How Mutations in a Nanobody Change Its Predicted Fit to CsbD

The target is the general stress protein CsbD from Emticicia, and the binder is a nanobody. Residues are numbered sequentially along each chain as shown.

Target sequence: MNREQLKEEWKVQKSKLLKKFSVLTEDDLFFREGHKDEMLERLQLILGKNKEELIMVFDAINQKQAKA

Starting nanobody sequence: QVQLVESGGGLVQAGDSLRLSCAASGRNPRIKAMGWFRQAPGKERERVASINRRKRSKDYADSVKGRFTISRDNAKRTLYLQMNTLKPEDTAVYYCAAKRKRKPLYWGQGTQVTVSS

Every structure here is a computed model, and every verdict on binding is a prediction drawn from such models, not a measurement.

Take A33Y and R102V together. A33 lies in CDR1, the nanobody's first binding loop, and rests against the target's L45. R102 lies in CDR3, the third loop, and only grazes the target's D27. What should a large aromatic ring at 33 and an uncharged side chain at 102 do to binding?

The pair is expected to reduce affinity, so the starting design remains the running best. Neither new residue has a dependable modelled position, so no new contacts can be read. The likely reason is that tyrosine is far bulkier than alanine beside L45, while valine gives up a positive charge near D27. The two effects cannot be separated here.

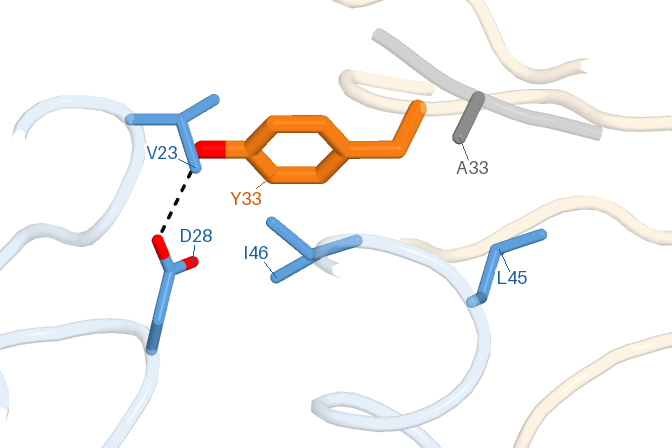
Close-up of A33Y, with the old side chain in gray, the new one in orange and the target's V23, D28, L45 and I46 in blue. Each close-up shows one of several predicted models, with close polar atoms joined by dashes; only those that persist from model to model count as bonds in the text.

G35D is a single mutation at the end of CDR1. Glycine has no side chain, and G35 makes only slight contact with the target's L45. Can an aspartate fit in its place?

Affinity is expected to fall sharply with G35D, and the starting design stays the running best. The model offers no trustworthy placement for D35. A plausible reason is that aspartate brings both bulk and a negative charge to a spot beside a greasy leucine.

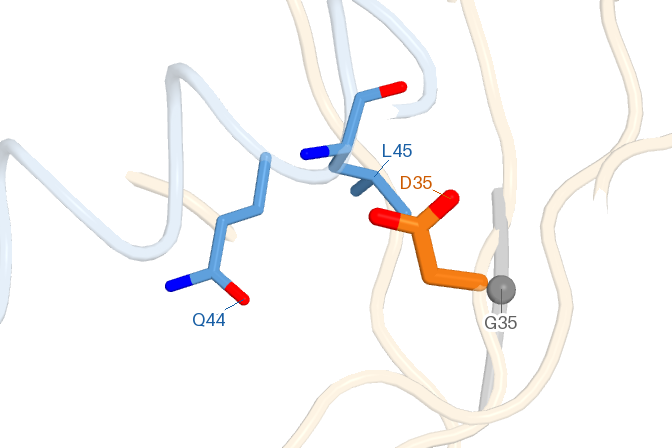
Close-up of G35D laid onto the earlier design's pose, with the target's Q44 and L45.

K103R keeps the positive charge at position 103, in CDR3. In the running best, K103 has no lasting contact with the target. Does it matter which basic residue sits there?

It does: K103R is expected to enhance affinity, and the mutation is carried forward in a new running best. R103 forms a salt bridge with the target's D27, hydrogen-bonds to D27 through its own backbone, and lies against D27, F30 and R42. The binder's L105 also gains contact with L45. There are costs, since R103 sits near the like-charged R42, and the binder's K32 loses its hydrogen bond to the V23 backbone and its salt bridge with D28. Arginine's larger, flat charged group probably lets it make more contacts at once than lysine does.

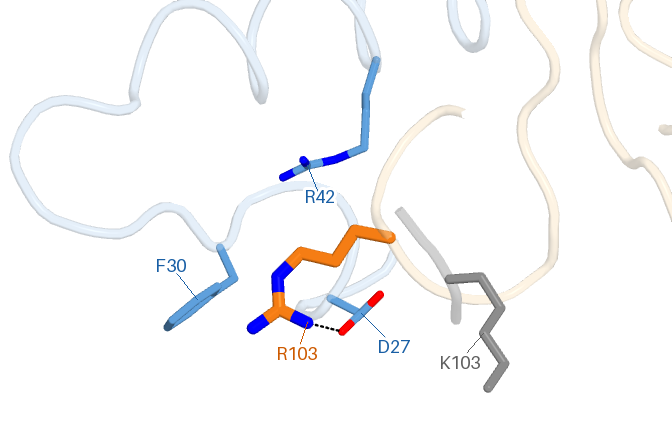
Close-up of K103R, with the target's D27, F30 and R42.

S50R falls in CDR2, the second binding loop. S50 is small and sits against the target's L45. What follows if a long, positively charged side chain replaces it?

A large loss: S50R is expected to reduce affinity severely, and the running best, with R103, is unchanged. R50 has no reliable modelled position. The likely trouble is a bulky charged group where a small residue had met a nonpolar one.

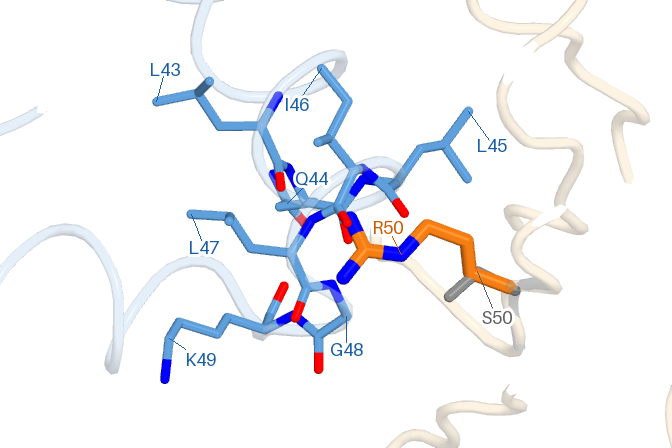
Close-up of S50R laid onto the earlier design's pose, with the target's L43, Q44, L45, I46, L47, G48 and K49.

G35Y and L105I come next as a pair. G35 still touches the target's L45 only lightly, whereas L105, in CDR3, lies against E41, R42 and L45. Could a ring at 35 and a reshaped nonpolar side chain at 105 hold the interface together?

The model suggests not. Together they are expected to reduce affinity by a wide margin, and the running best stands. Neither Y35 nor I105 is placed with any certainty. Tyrosine's size at a glycine position is a likely contributor, but the share due to L105I remains unknown.

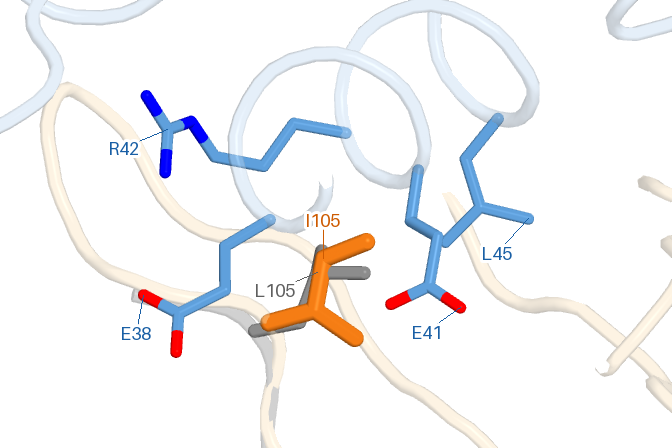
Close-up of L105I laid onto the earlier design's pose, with the target's E38, E41, R42 and L45.

G35S and R102K ask for less. Serine is among the smallest side chains, and lysine keeps the positive charge at 102. The old residues make only light contacts, G35 with the target's L45 and R102 with its D27. Are changes this modest tolerated?

Even so, affinity is expected to drop steeply, and the running best does not change. Positions for S35 and K102 are both unreliable. Serine does add a polar side chain where glycine had none, which may be enough to disturb the fit near L45, but the pairing leaves the cause open.

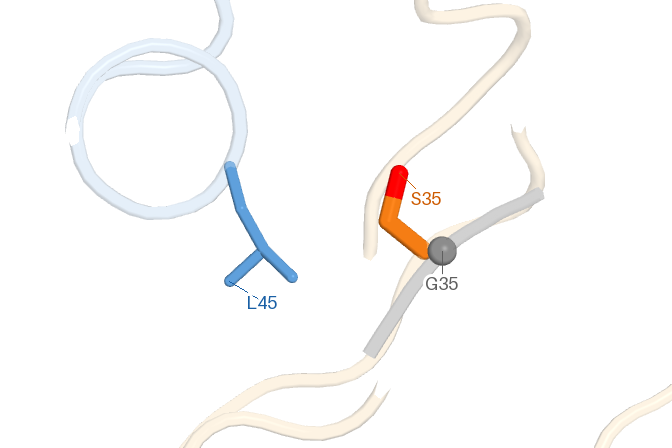
Close-up of G35S, with the target's L45.

S50D and L105Y alter two residues that both meet the target's L45. S50 does so from CDR2, and L105 does so from CDR3, where it also touches E41 and R42. What happens when one becomes acidic and the other aromatic?

A steep decline in affinity is expected, leaving the running best in place. The model settles on no believable position for D50 or Y105. A negative charge facing L45 is a poor match, and tyrosine is larger than leucine, so either change could contribute.

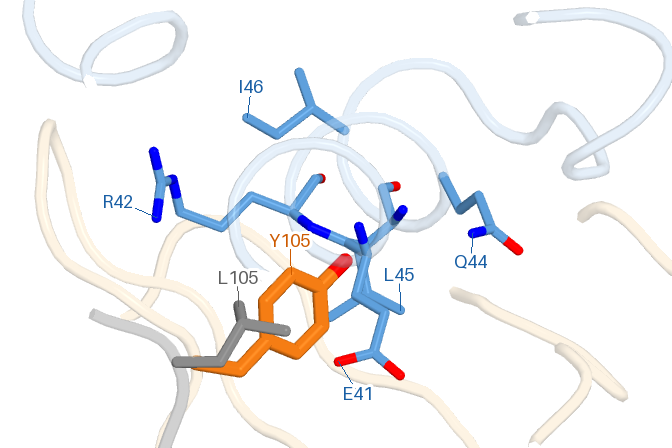
Close-up of L105Y laid onto the earlier design's pose, with the target's E41, R42, Q44, L45 and I46.

A33G and R54L both shorten or simplify a side chain. A33 rests on the target's L45, while R54, in CDR2, has slight contact with S22 and V23. Can the interface spare the methyl group at 33 and the charge at 54?

Apparently not both: the pair is expected to reduce affinity greatly, and the running best is kept. Neither G33 nor L54 can be placed with confidence. Glycine removes the nonpolar group that met L45 and makes the loop more flexible, which is a reasonable suspect, though R54L may share the blame.

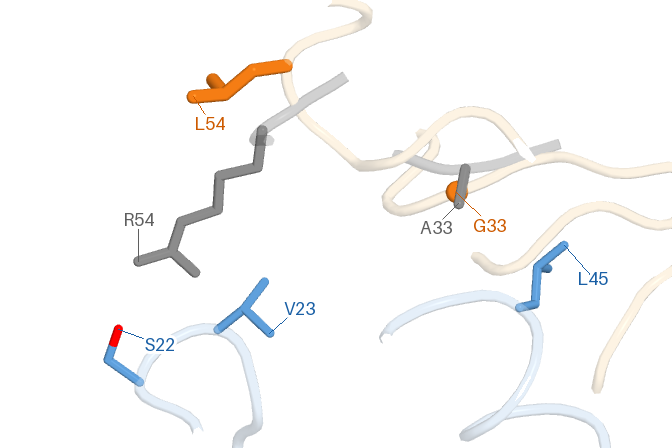
Close-up of A33G and R54L, with the target's S22, V23 and L45.

R102H is a single mutation in CDR3. R102 has only a glancing contact with the target's D27. How much depends on having an arginine there?

Very little, by this prediction. R102H is expected to leave affinity about unchanged, so the running best is retained. H102 makes the same slight contact with D27. Where a side chain contributes so little in the modelled pose, exchanging it for another polar one plausibly costs little.

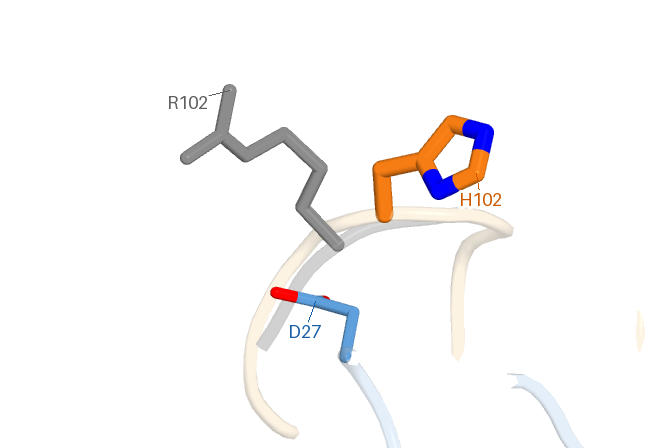
Close-up of R102H, with the target's D27.

D59Y and K99N change two residues with different roles. D59, in CDR2, rests on the target's G48. K99, in CDR3, forms a salt bridge with D28 and lies against R42 and I46. Does giving up both charges weaken the complex?

Overall, affinity is expected to stay about the same, and the running best is not replaced. Y59 touches L47 as well as G48, while N99 keeps only I46. Elsewhere, the binder's K32 regains its salt bridge with D28 and its hydrogen bond to the V23 backbone, and it also touches I46. Against that, F37 loses E41 and L45, and R103 loses its backbone hydrogen bond to D27. A likely reading is that K32 replaces the charge pairing K99 gave up, so gains and losses roughly cancel.

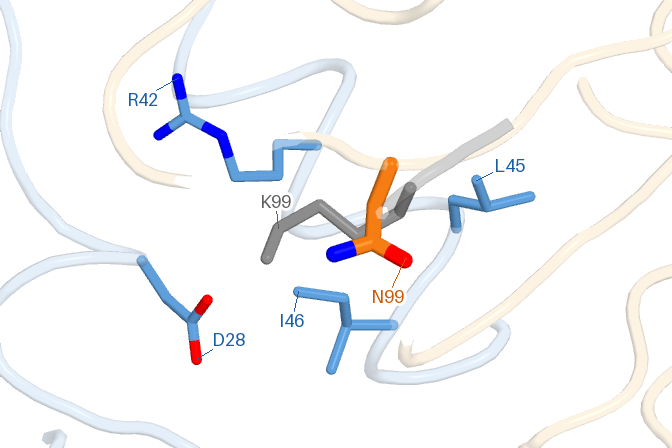
Close-up of K99N, with the target's D28, R42, L45 and I46.

S50W and D59T both fall in CDR2. S50 sits against the target's L45 and D59 against its G48. Tryptophan is nonpolar enough to suit a leucine, so might it improve on serine?

The prediction points the other way, with the pair expected to reduce affinity heavily and the running best kept. No dependable position emerges for W50 or T59. The largest natural side chain in place of one of the smallest is a likely obstacle, though D59T could also play a part.

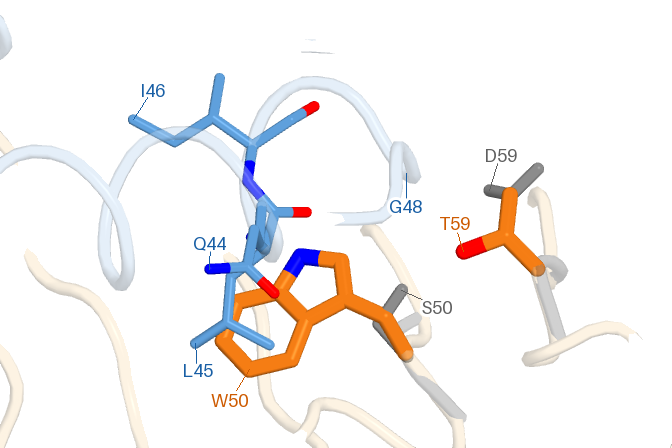
Close-up of S50W and D59T laid onto the earlier design's pose, with the target's Q44, L45, I46 and G48.

A97F is a single mutation at the start of CDR3. A97 makes slight contact with the target's L45. Would a big aromatic residue turn that light touch into a stronger one?

On the contrary, A97F is expected to reduce affinity drastically, and the running best holds. F97 has no modelled position worth trusting. Phenylalanine is a good chemical match for leucine, so the problem is more likely its size.

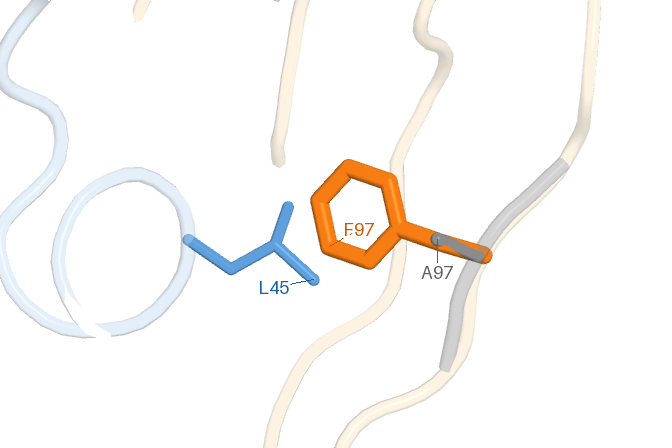
Close-up of A97F laid onto the earlier design's pose, with the target's L45.

A33Y and S50M enlarge two small residues that both rest on the target's L45, one from CDR1 and one from CDR2. Methionine is flexible and nonpolar. Can the site take the added volume?

It seems unable to, since the pair is expected to cut affinity deeply. The running best is untouched. Y33 and M50 both lack a firm modelled position. Crowding around L45 is the simplest inference, with no way to divide it between the two.

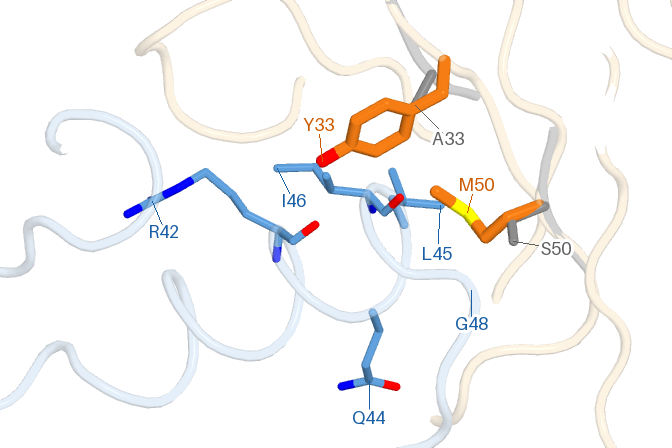
Close-up of A33Y and S50M laid onto the earlier design's pose, with the target's R42, Q44, L45, I46 and G48.

A97I and L105Y are both in CDR3. A97 lightly touches the target's L45, and L105 lies against E41, R42 and L45. Isoleucine is smaller than phenylalanine and tyrosine can form hydrogen bonds, so does this combination fare well?

It is expected to reduce affinity markedly, far below the running best, which therefore stays. The model cannot place I97 or Y105 reliably. Both side chains are larger than those they replace, so crowding is again plausible, but neither mutation can be singled out.

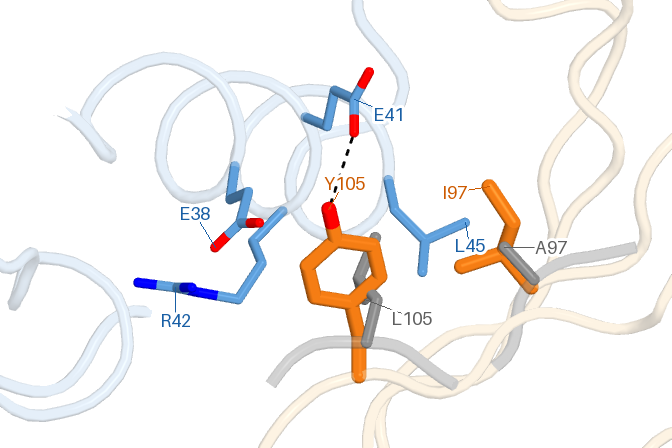
Close-up of L105Y and A97I, with the target's E38, E41, R42 and L45.

S50E is made alone. S50 still rests on the target's L45 from CDR2. Is a negatively charged side chain acceptable here?

A major loss of affinity is expected from S50E, and the running best remains. E50 finds no secure place in the model. Like arginine at this position, glutamate is larger than serine and charged, and both traits suit a leucine neighbor poorly.

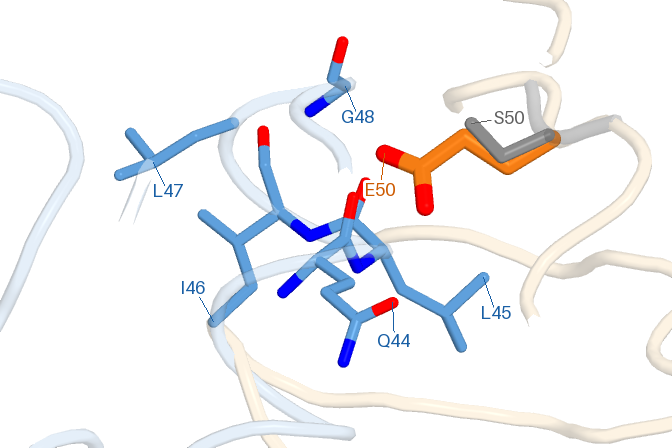
Close-up of S50E laid onto the earlier design's pose, with the target's Q44, L45, I46, L47 and G48.

D59R reverses the charge at position 59 in CDR2, where D59 rests on the target's G48. Does the sign of that charge matter?

D59R is expected to reduce affinity very substantially, so the running best is kept. R59 has no reliable position, and the contacts do not explain the size of the loss. Bulk alone is a weak explanation, because the large Y59 was tolerated alongside K99N. A positive charge near the target's lysines K49 and K51 may be unwelcome.

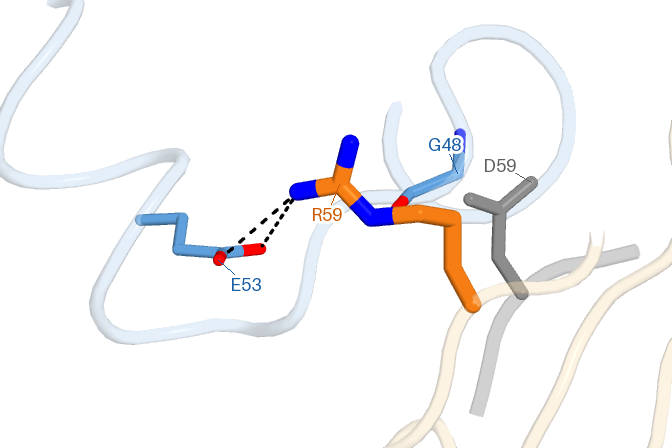
Close-up of D59R, with the target's G48 and E53.

K101R exchanges one basic residue for another in CDR3. K101 makes faint contact with the target's D27 and D28. Arginine served well at 103, so does it serve here?

Not according to the model: K101R is expected to reduce affinity, and the running best stays. R101 makes no lasting contact with the target. Since the charge is the same, charge alone cannot be the reason, but losing the light touch on the two aspartates fits the result.

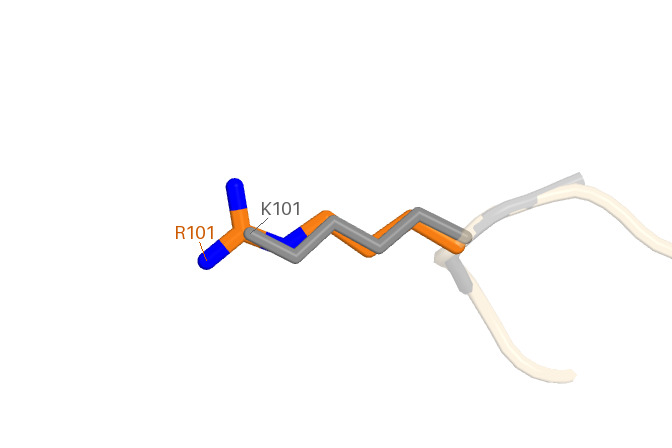
Close-up of K101R, with no target residue near enough to be drawn.

R102P removes a charge from CDR3 and adds a rigid residue. R102 only grazes the target's D27, and histidine was accepted in its place. Is proline accepted too?

Here the model expects reduced affinity, and the running best is kept. P102 still brushes D27, but the binder's F37 loses its contact with L45. Proline restricts the backbone in a way histidine does not, so a slightly altered loop is a reasonable inference.

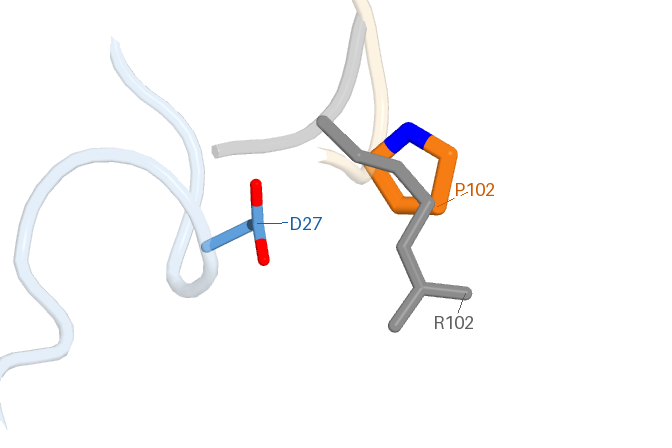
Close-up of R102P, with the target's D27.

N52R and K99A come as a pair. N52, in CDR2, hydrogen-bonds to the backbone of the target's I46. K99, in CDR3, has its salt bridge with D28 and lies against R42 and I46. Can the binder add a charge at 52 while giving one up at 99?

Yes, by this prediction. The pair is expected to enhance affinity, and both mutations join K103R in a new running best. R52 keeps the hydrogen bond to the I46 backbone and also lies along I46, while A99 rests on L45. The binder's K32 recovers its salt bridge with D28, and A33 gains contact with I46. In exchange, F37 loses E41, and R103 loses its backbone hydrogen bond to D27 and its close packing there. Probably the small, nonpolar A99 suits L45 while K32 takes over the pairing with D28, but the pair does not show how much each mutation contributes.

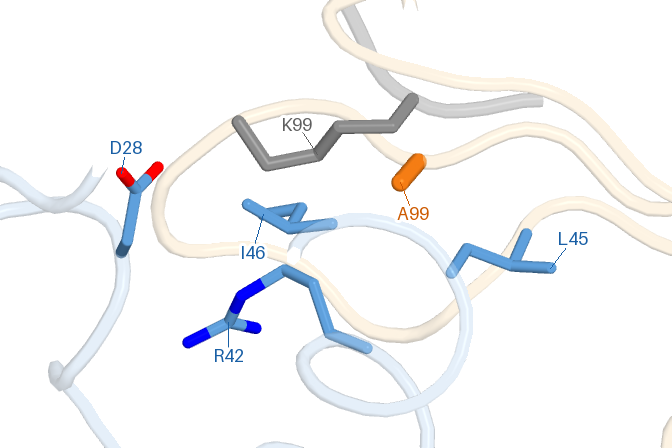
Close-up of K99A, with the target's D28, R42, L45 and I46.

The best design overall is therefore the start plus K103R, N52R and K99A. Compared with the starting design, it is expected to enhance affinity by a large margin, and its modelled interface is well defined.

Final nanobody sequence: QVQLVESGGGLVQAGDSLRLSCAASGRNPRIKAMGWFRQAPGKERERVASIRRRKRSKDYADSVKGRFTISRDNAKRTLYLQMNTLKPEDTAVYYCAAARKRRPLYWGQGTQVTVSS

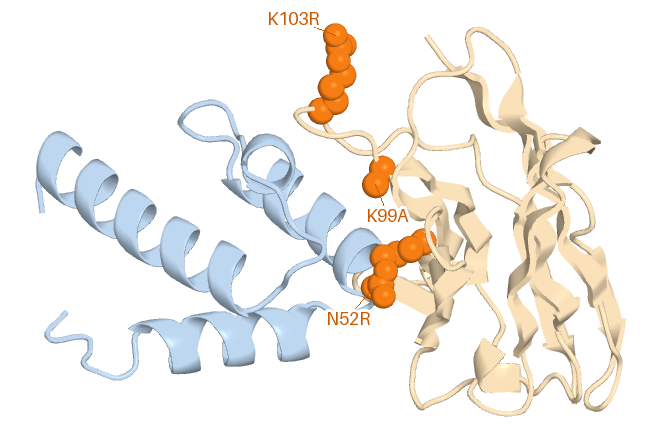
The whole final complex, with the target in pale blue, the nanobody in pale orange and the side chains that differ from the start as orange spheres.

What does this target want from a binder? The predictions favor a compact, nonpolar center around the target's L45, ringed by well-placed charges.

At the center, the binder's A33, F37, R47, S50, A99 and L105 all touch L45. Positions 33 and 50 call for small side chains. At 50, arginine and glutamate each fail alone, and aspartate, tryptophan and methionine fail in pairs. At 33, both tyrosine and glycine appear only in losing pairs, so alanine is favored with some doubt. G35 and A97 are best left small: aspartate at 35 and phenylalanine at 97 fail alone, and the other replacements fail in company. Leucine is the safest choice at 105, though isoleucine and tyrosine were never tested there by themselves.

Around the center, the target's acidic residues favor basic partners. In the final model K32 pairs with D28, R45 with E41, and K101 and R102 with D27, while E44 pairs with the target's K51. Charge alone is not enough, however. Arginine is favored at 103 but not at 101, where lysine does better. Histidine is tolerated at 102 and proline is not, but both were judged before R102 gained its salt bridge with D27, so that tolerance may not carry over to the final design.

Along the edge, R47 hydrogen-bonds to the backbone of G48 and K49, and R52 does the same with I46. A long side chain that can hydrogen-bond and also lie along I46 looks suitable at 52, although its benefit was seen only together with K99A. At 99, a salt bridge is not essential if K32 can reach D28. At 59, aspartate is a sound choice, tyrosine is tolerated in a pair, and arginine is best avoided.

The predictions therefore favor keeping the residues around L45 small, placing basic groups where they truly reach D27, D28 and E41, and avoiding added bulk or charge at the center.